Recognition of a phage connector protein by an antibody Fv

The target is the phage gp6-like head-tail connector protein from Enterobacteriaceae.

Target sequence: MAITLDEMRKQCRIDDTDDDDQLTGVYLPAAIRGVESRINRLIYDDAVPEGDDTGLVLDGDIKLAVLMLVGHFYENREATASGAVNEIPLALSFLIDPWRLIAL

Starting antibody Fv, numbered sequentially along each chain: VH: QVQLVQSGAEVKKPGASVKVSCKASGYTLTDHNIEWVRQAPRQGLEWMGEIYTDVGDTRLNQKFKDRVTMTRDTSTSTVYMELSSLRSEDTAVYYCARDTSYIKLVYWGQGTLVTVSS VL: DIVMTQTPLSLSVTPGQPASISCRSSQSLLTPFDTNLLYWYLHKPGQPPQLLIYEASRRASGVPDRFSGSGSGTDFTLKISRVEAEDVGVYYCMQTLESPYTFGGGTKVEIK

The two are predicted to dock like this:
């Protein structure tokens, strides 16, 4: 399941097209990277490709977390660091921490 | 598996229009954006625009905005690109390509040759 | 529009030797989130283009590890550590920082 433009507009409560490039080209990729960094696993829209034993499909709690992070970036232009999930509310951690790959 | 199958080659006269179809399979059409790219003979790739298939909104290269229309039909899982007022320099192979949520132009159709004879 | 300039225009390589392709953009492609919105594609004869690299340095699924991307801001490089016969084609960089998305002019790679 993918994240669509309509879903991002709804998450951010946007009713025009002025921010479409930022949503799709900047915030969404950054949100994906942030979640991947937190859980130490790659995220895919479709199927996990052969050869990636730990990848996850973008659905369920992972999708919700990515959308929440897009909304956070839209509201807060100062969330500039790679993996800025360190500043993200505890609710986001509850959604994605069960998916973390813990290195032994 | 994701597959994009485009309509067949076309020969057109200057001033006519062409409508190229791109049928998607292996996924739900409204889940991912479709983009259009062309390549004229002995030239590079040129981005024409994209359609947000969930809402039907488009974003077009201003070079083509008055001559290009992109639409989709969710009931047939098909997107269309129509180019009007054709010129000889519009002779090219036209590609549709699907994005992922965050990666552009990942799955490509086979291409459609449009020839505009002067 | 962002202008993308590739060098060289053409490259003739002995099989097994490295190759390097440069791409320069007319403005920085680096976002505030430290990602570079730069792609590399290979257009092989008789096939549609195929994605090699996204975000300047990330390999797409199924792309051999002899392909690597590097660079940031305005200067980017695609390297092929050992060119194989199947690597013949035209390589394009592309930016997606702003509309219209723009491609470089292409670099033709052929086997000596």
């Amino acid at each position: 399941m993918a994240i669509t433009l309509d879903e991002m507009r709804k998450q951010c409560r946007i009713d025009d097209t002025d921010d479409d490039d930022q949503l799709t080209g900047v915030y969404l990729p950054a949100a994906i990277r942030g979640v991947e960094s937190r859980i130490n696993r790659l995220i895919y829209d479709d199927a996990v490709p052969e050869g990636d034993d730990t990848g996850l499909v973008l659905d369920g709690d992972i999708k919700l977390a990515v959308l929440m992070l897009v909304g956070h970036f839209y509201e807060n232009r100062e969330a500039t660091a790679s993996g800025a999930v360190n500043e993200i509310p505890l609710a986001l951690s509850f959604l994605i921490d069960p998916w973390r790959l813990i290195a032994l | 598996q994701v597959q994009l199958v485009q309509s067949g080659a076309e020969v057109k006269k200057p001033g006519a229009s062409v409508k190229v179809s791109c049928k998607a399979s292996g996924y739900t059409l409204t889940d991912h954006n479709i983009e259009w790219v062309r390549q004229a003979p002995r030239q590079g790739l040129e981005w024409m625009g994209e359609i947000y298939t969930d809402v039907g909104d488009t974003r077009l290269n201003q070079k083509f905005k008055d001559r290009v229309t992109m639409t989709r039909d969710t009931s047939t899982s098909t997107v269309y690109m129509e180019l009007s007022s054709l010129r000889s320099e519009d002779t090219a192979v036209y590609y549709c390509a699907r994005d992922t949520s965050y990666i552009k132009l990942v799955y490509w159709g086979q291409g459609t040759l449009v020839t505009v004879s002067s | 529009d962002i202008v993308m300039t590739q060098t060289p225009l053409s490259l003739s390589v002995t099989p097994g030797q490295p190759a390097s392709i440069s791409c320069r953009s007319s403005q920085s492609l680096l976002t505030p989130f430290d990602t570079n919105l730069l792609y590399w594609y290979l257009h092989k004869p008789g096939q549609p283009p195929q994605l090699l690299i996204y975000e300047a340095s990330r390999r797409a699924s199924g792309v051999p590890d002899r392909f690597s991307g590097s660079g940031s801001g305005t200067d980017f490089t695609l390297k092929i550590s050992r060119v194989e016969a199947e690597d013949v084609g035209v390589y394009y960089c592309m930016q997606t920082l702003e509309s219209p998305y723009t491609f470089g002019g292409g670099t033709k790679v052929e086997i000596k």

All structures and binding changes described here are computed predictions, not measurements.

When light-chain T35L is introduced, the predicted complex is tighter. Thr35, in CDR-L1, has no lasting contact with the target, whereas leucine rests against target Pro29, Ala30 and Arg33. The larger, nonpolar side chain probably covers a stretch of helix that threonine leaves exposed. This design becomes the incumbent, the one on which further changes are made and against which they are judged.

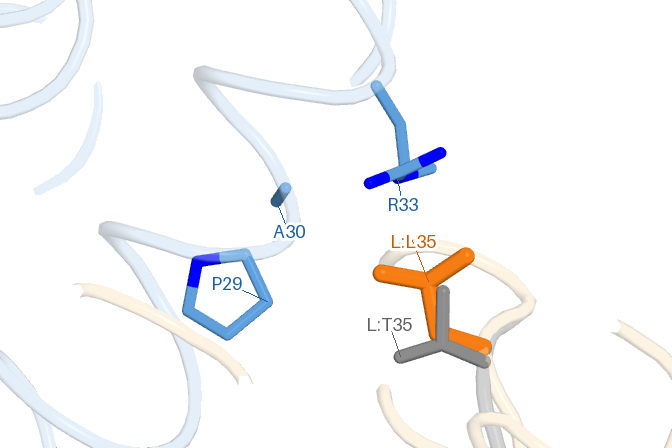
Light-chain T35L is shown with the old side chain in gray, the new one in orange, and target Pro29, Ala30 and Arg33 in blue. These views use one predicted model apiece and draw its polar contacts as dashes; a bond that most other predictions lack is treated as absent in the text.

The heavy-chain S101K design is predicted to be a severely compromised binder. Ser101, in CDR-H3, hydrogen-bonds to the backbone of target Ile3 and engages target Asp45 through both its side chain and its backbone. With lysine, no reliable arrangement of the complex emerges. A positive charge might seem a good partner for Asp45, but the long side chain probably cannot fit as serine does. The incumbent stands.

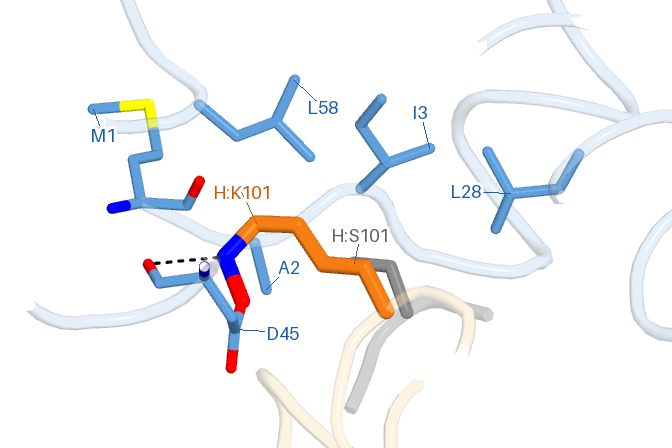
Heavy-chain S101K is shown with target Ile3, Leu28, Asp45 and Leu58.

Introduced together, heavy-chain D54V and S101F give a much lower predicted affinity. Asp54, in CDR-H2, hydrogen-bonds to target Thr4 and to the backbone of target Leu5 and Asp6. Neither valine nor phenylalanine can supply the side-chain hydrogen bonds of the residue it replaces. The modelled complex is too uncertain to reveal new contacts, and the loss cannot be divided between the changes. Both are dropped.

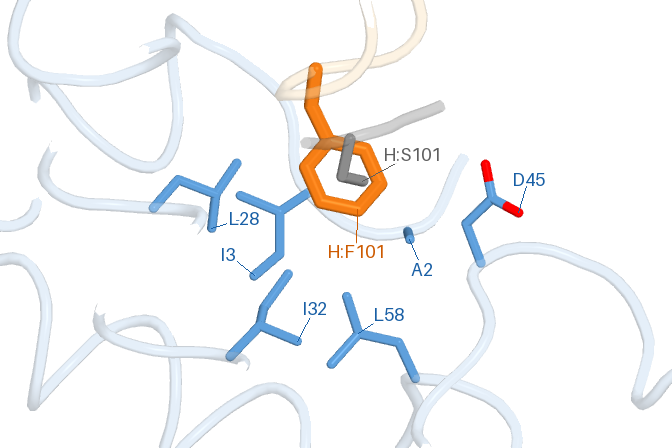
Heavy-chain S101F is shown with target Ala2, Ile3, Ile32 and Asp45.

For heavy-chain R98N with Y102W, both in CDR-H3, the prediction is a probable loss of affinity. Asn98 gives up the salt bridge from Arg98 to target Asp46 and finds no new partner. Trp102 spreads over target Leu28, Pro29, Ile32, Ile43, Tyr44 and Asp45, but lacks the tyrosine's hydrogen bonds to target Arg33 and the Ile43 backbone. Heavy-chain His32 also parts from target Asp45. Broader packing apparently fails to repay the lost polar contacts, and the incumbent remains.

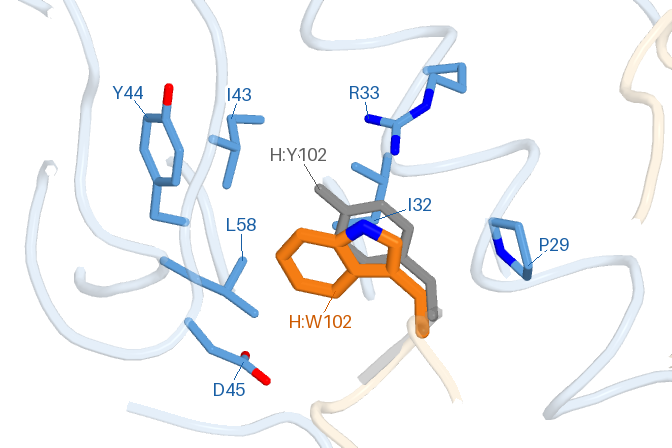
Heavy-chain Y102W is shown with target Pro29, Ile32, Arg33 and Ile43.

Introducing light-chain F33G, L35V, Y54R and S99N decreases the predicted affinity. In CDR-L1, glycine removes the ring that lies against target Val26, Tyr27, Ala30 and Phe73, while Val35 reaches only target Arg33. Framework position 54 trades a glancing contact with target Arg33 for one with Glu36, and position 99, in CDR-L3, leaves target Asp21. Light-chain Asp34 gains a backbone hydrogen bond to target Arg33, although light-chain Glu55 stops leaning on that residue. Lost nonpolar contact in CDR-L1 is a plausible cause, and the design is set aside.

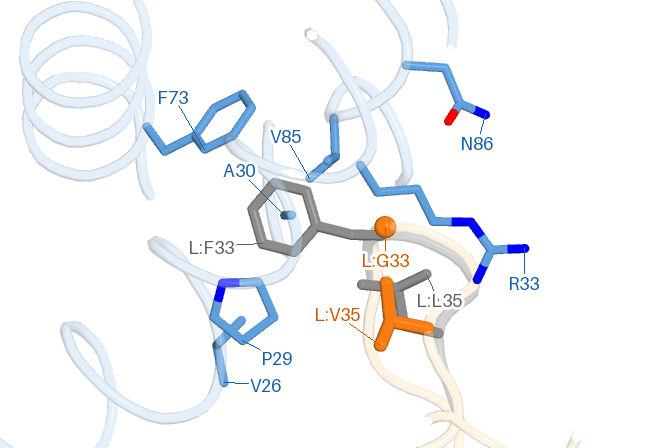
Light-chain F33G and L35V are shown with target Val26, Pro29, Ala30, Arg33 and Phe73.

Following light-chain S99N alone, the modelled complex is about equally stable. Ser99 only grazes target Asp21, so little is lost when asparagine makes no steady contact. Heavy-chain Glu50 no longer lies near the like charge of target Asp21, without evident benefit. This suggests that the preceding loss comes from the other three changes. S99N is not kept.

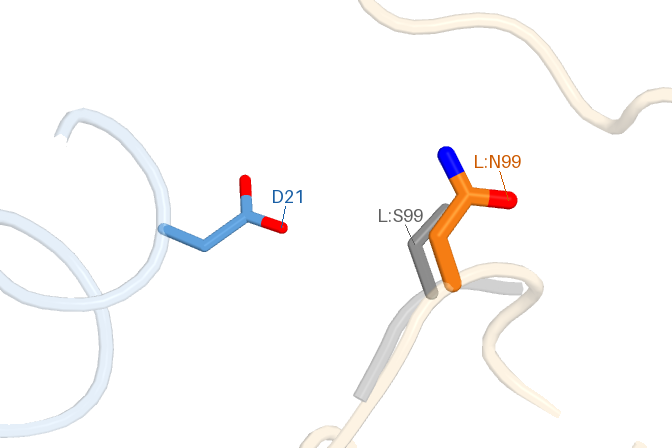
Light-chain S99N is shown with target Asp21.

When heavy-chain Y102R and light-chain T31V are introduced, the predicted complex is tighter. Arg102 still lies along target Pro29 and Ile32, and replaces the tyrosine's hydrogen bonds with a salt bridge to target Glu36. Arginine seems suited to this site, having a hydrocarbon stem for the nonpolar residues and a charged tip for the carboxylate. In CDR-L1, Val31 keeps the threonine's contact with target Val26, Pro32 gains target Phe73, and Phe33 adds packing and a backbone hydrogen bond to target Arg33. Heavy-chain Arg98 and Thr100 meanwhile lose their contacts with target Asp46 and Asp45, respectively. Neither change can be credited alone, and both enter the incumbent.

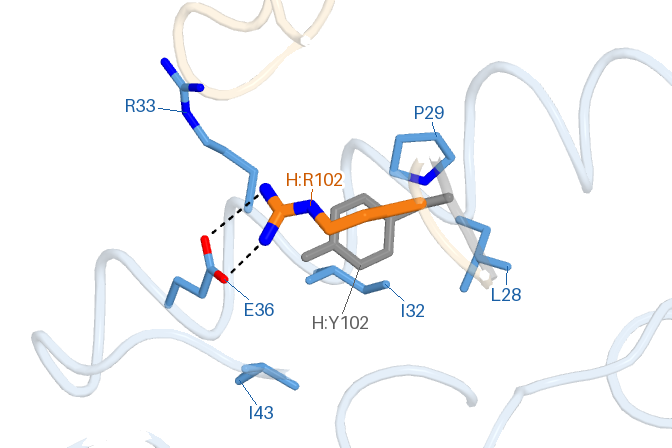
Heavy-chain Y102R is shown with target Pro29, Ile32, Arg33 and Glu36.

The design with heavy-chain D31A and D54S is predicted to bind about as well as the incumbent. Position 31, in CDR-H1, merely brushes target Ala2 and Thr4 with either side chain. Ser54 stays against target Thr4 and exchanges the aspartate's hydrogen bonds for one to target Asp6. A small polar residue seems sufficient here, but the incumbent is unchanged.

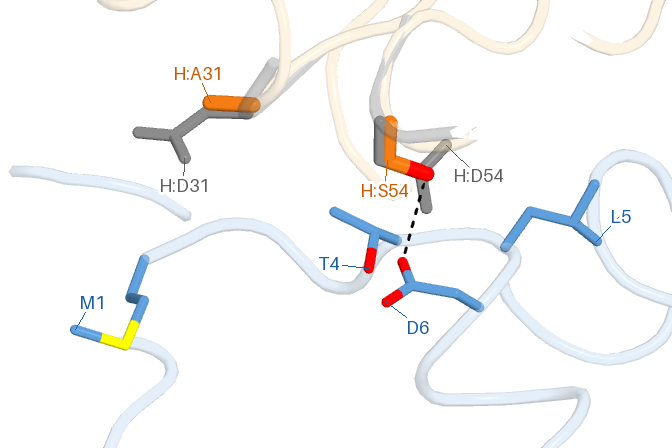
Heavy-chain D54S and D31A are shown with target Met1, Thr4, Leu5 and Asp6.

Introduced into the incumbent, heavy-chain D31A and H32Y roughly conserve the predicted affinity. Ala31 remains peripheral. Its CDR-H1 neighbor Tyr32 preserves the histidine's packing against target Ala2 and Asp45 and adds hydrogen bonds to target Asp45 and Asp46. These contacts look favorable and do not explain the absence of a gain. The pair is not adopted.

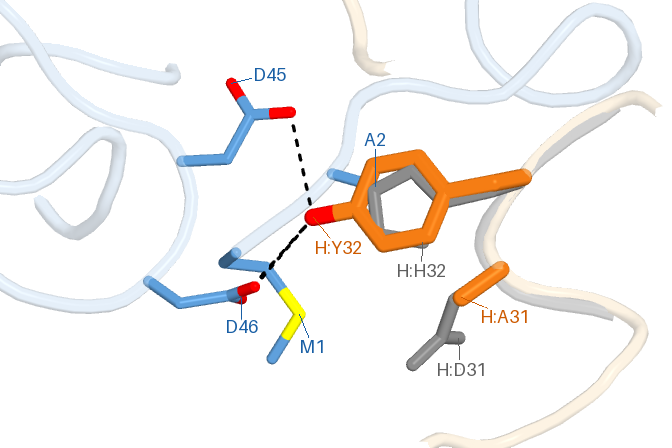
Heavy-chain H32Y and D31A are shown with target Met1, Ala2, Asp45 and Asp46.

For heavy-chain R59T and K104S with light-chain P32H and R58Y, the expectation is a large loss of affinity. Thr59, in CDR-H2, scarcely reaches target Asp21, on which the arginine rests, and Ser104, in CDR-H3, loses a faint contact with target Thr24 and Gly25. Light-chain Pro32 fits against target Phe73, Thr80, Gly83 and Val85, whereas histidine meets Ala30 and Thr80. Tyr58, in CDR-L2, exchanges a salt bridge to target Glu36 for packing and a hydrogen bond with Arg33. The disturbance extends to heavy-chain Ser101, which loses its side-chain bonds to target Ile3 and Asp45, and heavy-chain Arg102, which leaves target Pro29. No single change can be blamed, and none is retained.

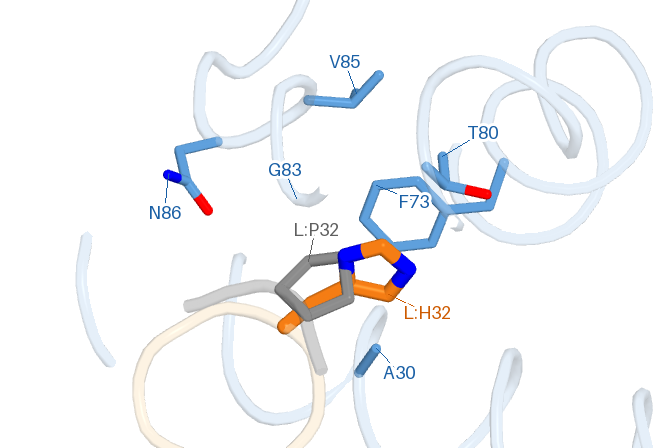
Light-chain P32H is shown with target Ala30, Phe73, Thr80, Gly83 and Val85.

Introducing light-chain V31I and L37I, both in CDR-L1, leaves the predicted affinity essentially unchanged. Ile31 keeps target Val26 and adds Pro29, while position 37 shifts from Val26 to Pro29. In the heavy chain, Arg59 takes over contacts with target Asp20 and Thr24 from Tyr52, and Asp54 loses its bond to target Leu5 and nears the like charge of Asp6. Similar aliphatic side chains appear to redistribute contacts without improving them, so the incumbent stays.

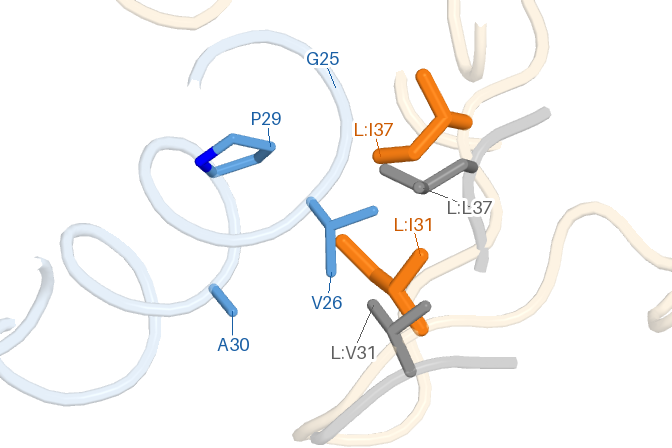
Light-chain V31I and L37I are shown with target Gly25, Val26, Pro29 and Ala30.

Following heavy-chain D31A, H32Y, N33D and D54S, the modelled complex is more stable. Tyr32 again adds hydrogen bonds to target Asp45 and Asp46. Ser54 retains the packing against target Thr4 and the bond to the Asp6 backbone, but not the aspartate's other bonds. Ala31 stays marginal, and position 33, in CDR-H1, only skims target Thr24 before and after. Because D31A makes little difference when paired with either H32Y or D54S, the gain may come from N33D or from the combination; the contacts do not settle which. All four changes join the incumbent.

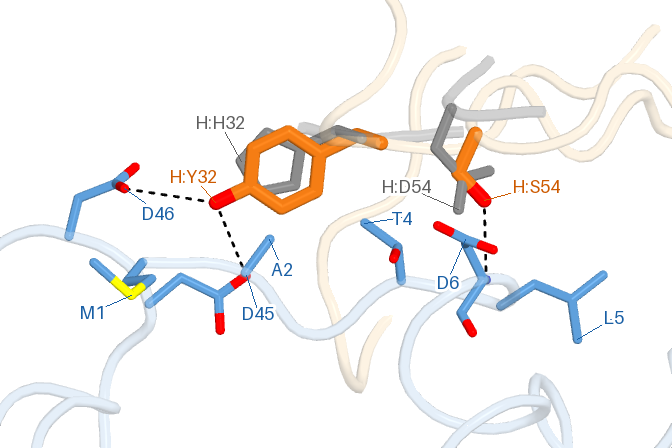
Heavy-chain D54S and H32Y are shown with target Ala2, Thr4, Asp6, Asp45 and Asp46.

When heavy-chain S101F is introduced alone, the predicted complex is far weaker. The ring touches target Ala2, Ile32, Ile43, Tyr44, Asp45 and Leu58, but the serine's hydrogen bonds to Ile3 and Asp45 disappear, as does the bond from heavy-chain Ser54 to target Asp6. Taken with S101K, this suggests that small size and well-placed hydrogen bonds matter more here than added surface. Serine stays.

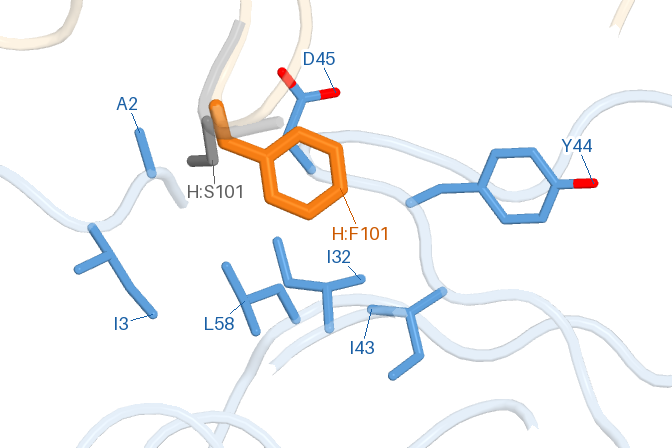
Heavy-chain S101F is shown with target Ile3, Ile32, Ile43, Tyr44, Asp45 and Leu58.

The design with heavy-chain Y32K and S101M and light-chain R58T and S99E is predicted to be a compromised binder. Lys32 replaces the tyrosine's hydrogen bonds with salt bridges to target Asp45 and Asp46. Met101 lies against target Leu28, Ile32 and Leu58 and keeps the backbone bond to Asp45, but lacks the serine's hydroxyl bonds. Thr58 forfeits the bridge to target Glu36, and Glu99 brings a negative charge against target Asp21. Hydrogen bonds also vanish from heavy-chain Ser54 to target Asp6, and from light-chain Phe33 and Asp34 to target Arg33. Together these costs seem to outweigh the new salt bridges, and the incumbent holds.

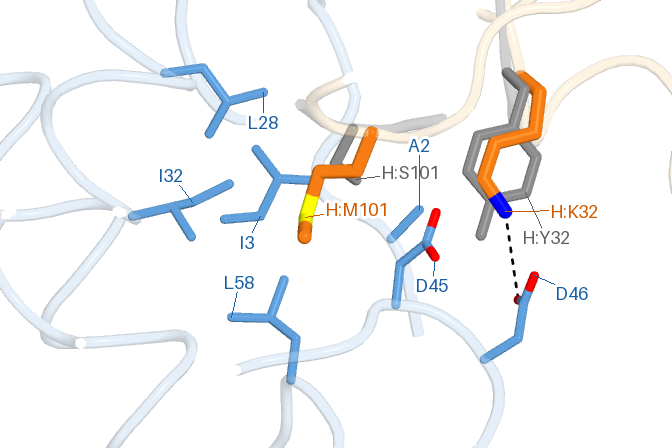
Heavy-chain S101M and Y32K are shown with target Ile3, Leu28, Ile32, Asp45 and Asp46.

Introduced together, heavy-chain D57G and light-chain R58K give about the same predicted affinity. Gly57, in CDR-H2, loses a salt bridge to target Arg9 but also removes a negative charge near target Asp20, effects that may cancel. Lys58 stays near the like charge of target Arg33 and loses the bridge to Glu36, and the backbone bond from light-chain Asp34 to target Arg33 also goes. The contacts do not fully explain this tolerance. Neither change is carried forward.

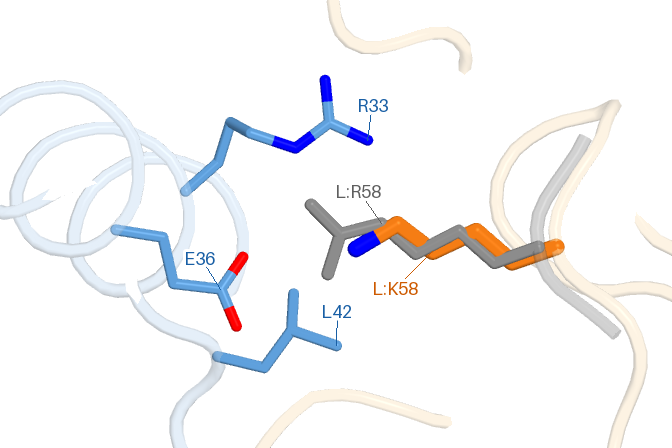
Light-chain R58K is shown with target Arg33, Glu36 and Leu42.

The best design carries heavy-chain D31A, H32Y, N33D, D54S and Y102R with light-chain T31V and T35L. It is predicted to bind far better than the starting antibody, and its interface is modelled with confidence.

Final sequence: VH: QVQLVQSGAEVKKPGASVKVSCKASGYTLTAYDIEWVRQAPRQGLEWMGEIYTSVGDTRLNQKFKDRVTMTRDTSTSTVYMELSSLRSEDTAVYYCARDTSRIKLVYWGQGTLVTVSS VL: DIVMTQTPLSLSVTPGQPASISCRSSQSLLVPFDLNLLYWYLHKPGQPPQLLIYEASRRASGVPDRFSGSGSGTDFTLKISRVEAEDVGVYYCMQTLESPYTFGGGTKVEIK

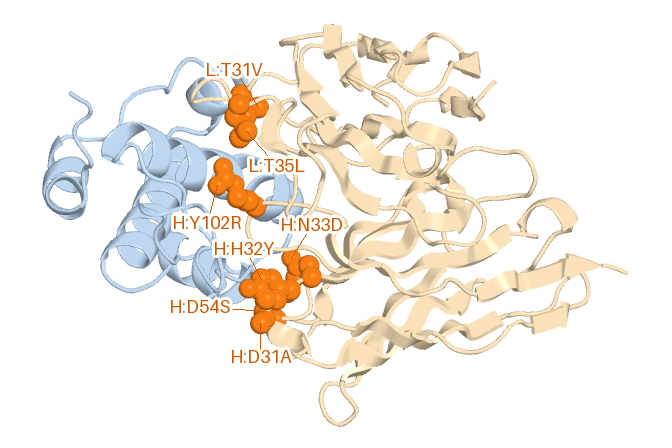
The whole final complex is shown with the target in pale blue, the binder in pale orange, and side chains that differ from the start as orange spheres.

In the light chain, the predictions favor a nonpolar CDR-L1: valine or a similar residue at 31 against target Val26, Pro32 and Phe33 against target Phe73 and its surroundings, and Leu35 across target Pro29, Ala30 and Arg33. Leu35 provides the only gain traced to a single change. Target Arg33 is also held by the backbone of this loop and by a salt bridge from light-chain Glu55.

In the heavy chain, they most clearly favor the small, polar Ser101, bonded to target Ile3 and Asp45. With support only from combined changes, they also favor Arg102 reaching target Glu36, Tyr32 bonding to target Asp45 and Asp46 with Ala31 and Asp33 beside it, and a small polar residue at 54 next to target Thr4 and Asp6.

The predictions disfavor bulky side chains at heavy-chain 101, charged or nonpolar, and combinations that strip away the CDR-L1 packing. An extra contact is not in itself a predicted gain, and some salt bridges appear dispensable, so each new interaction is best weighed against those it displaces.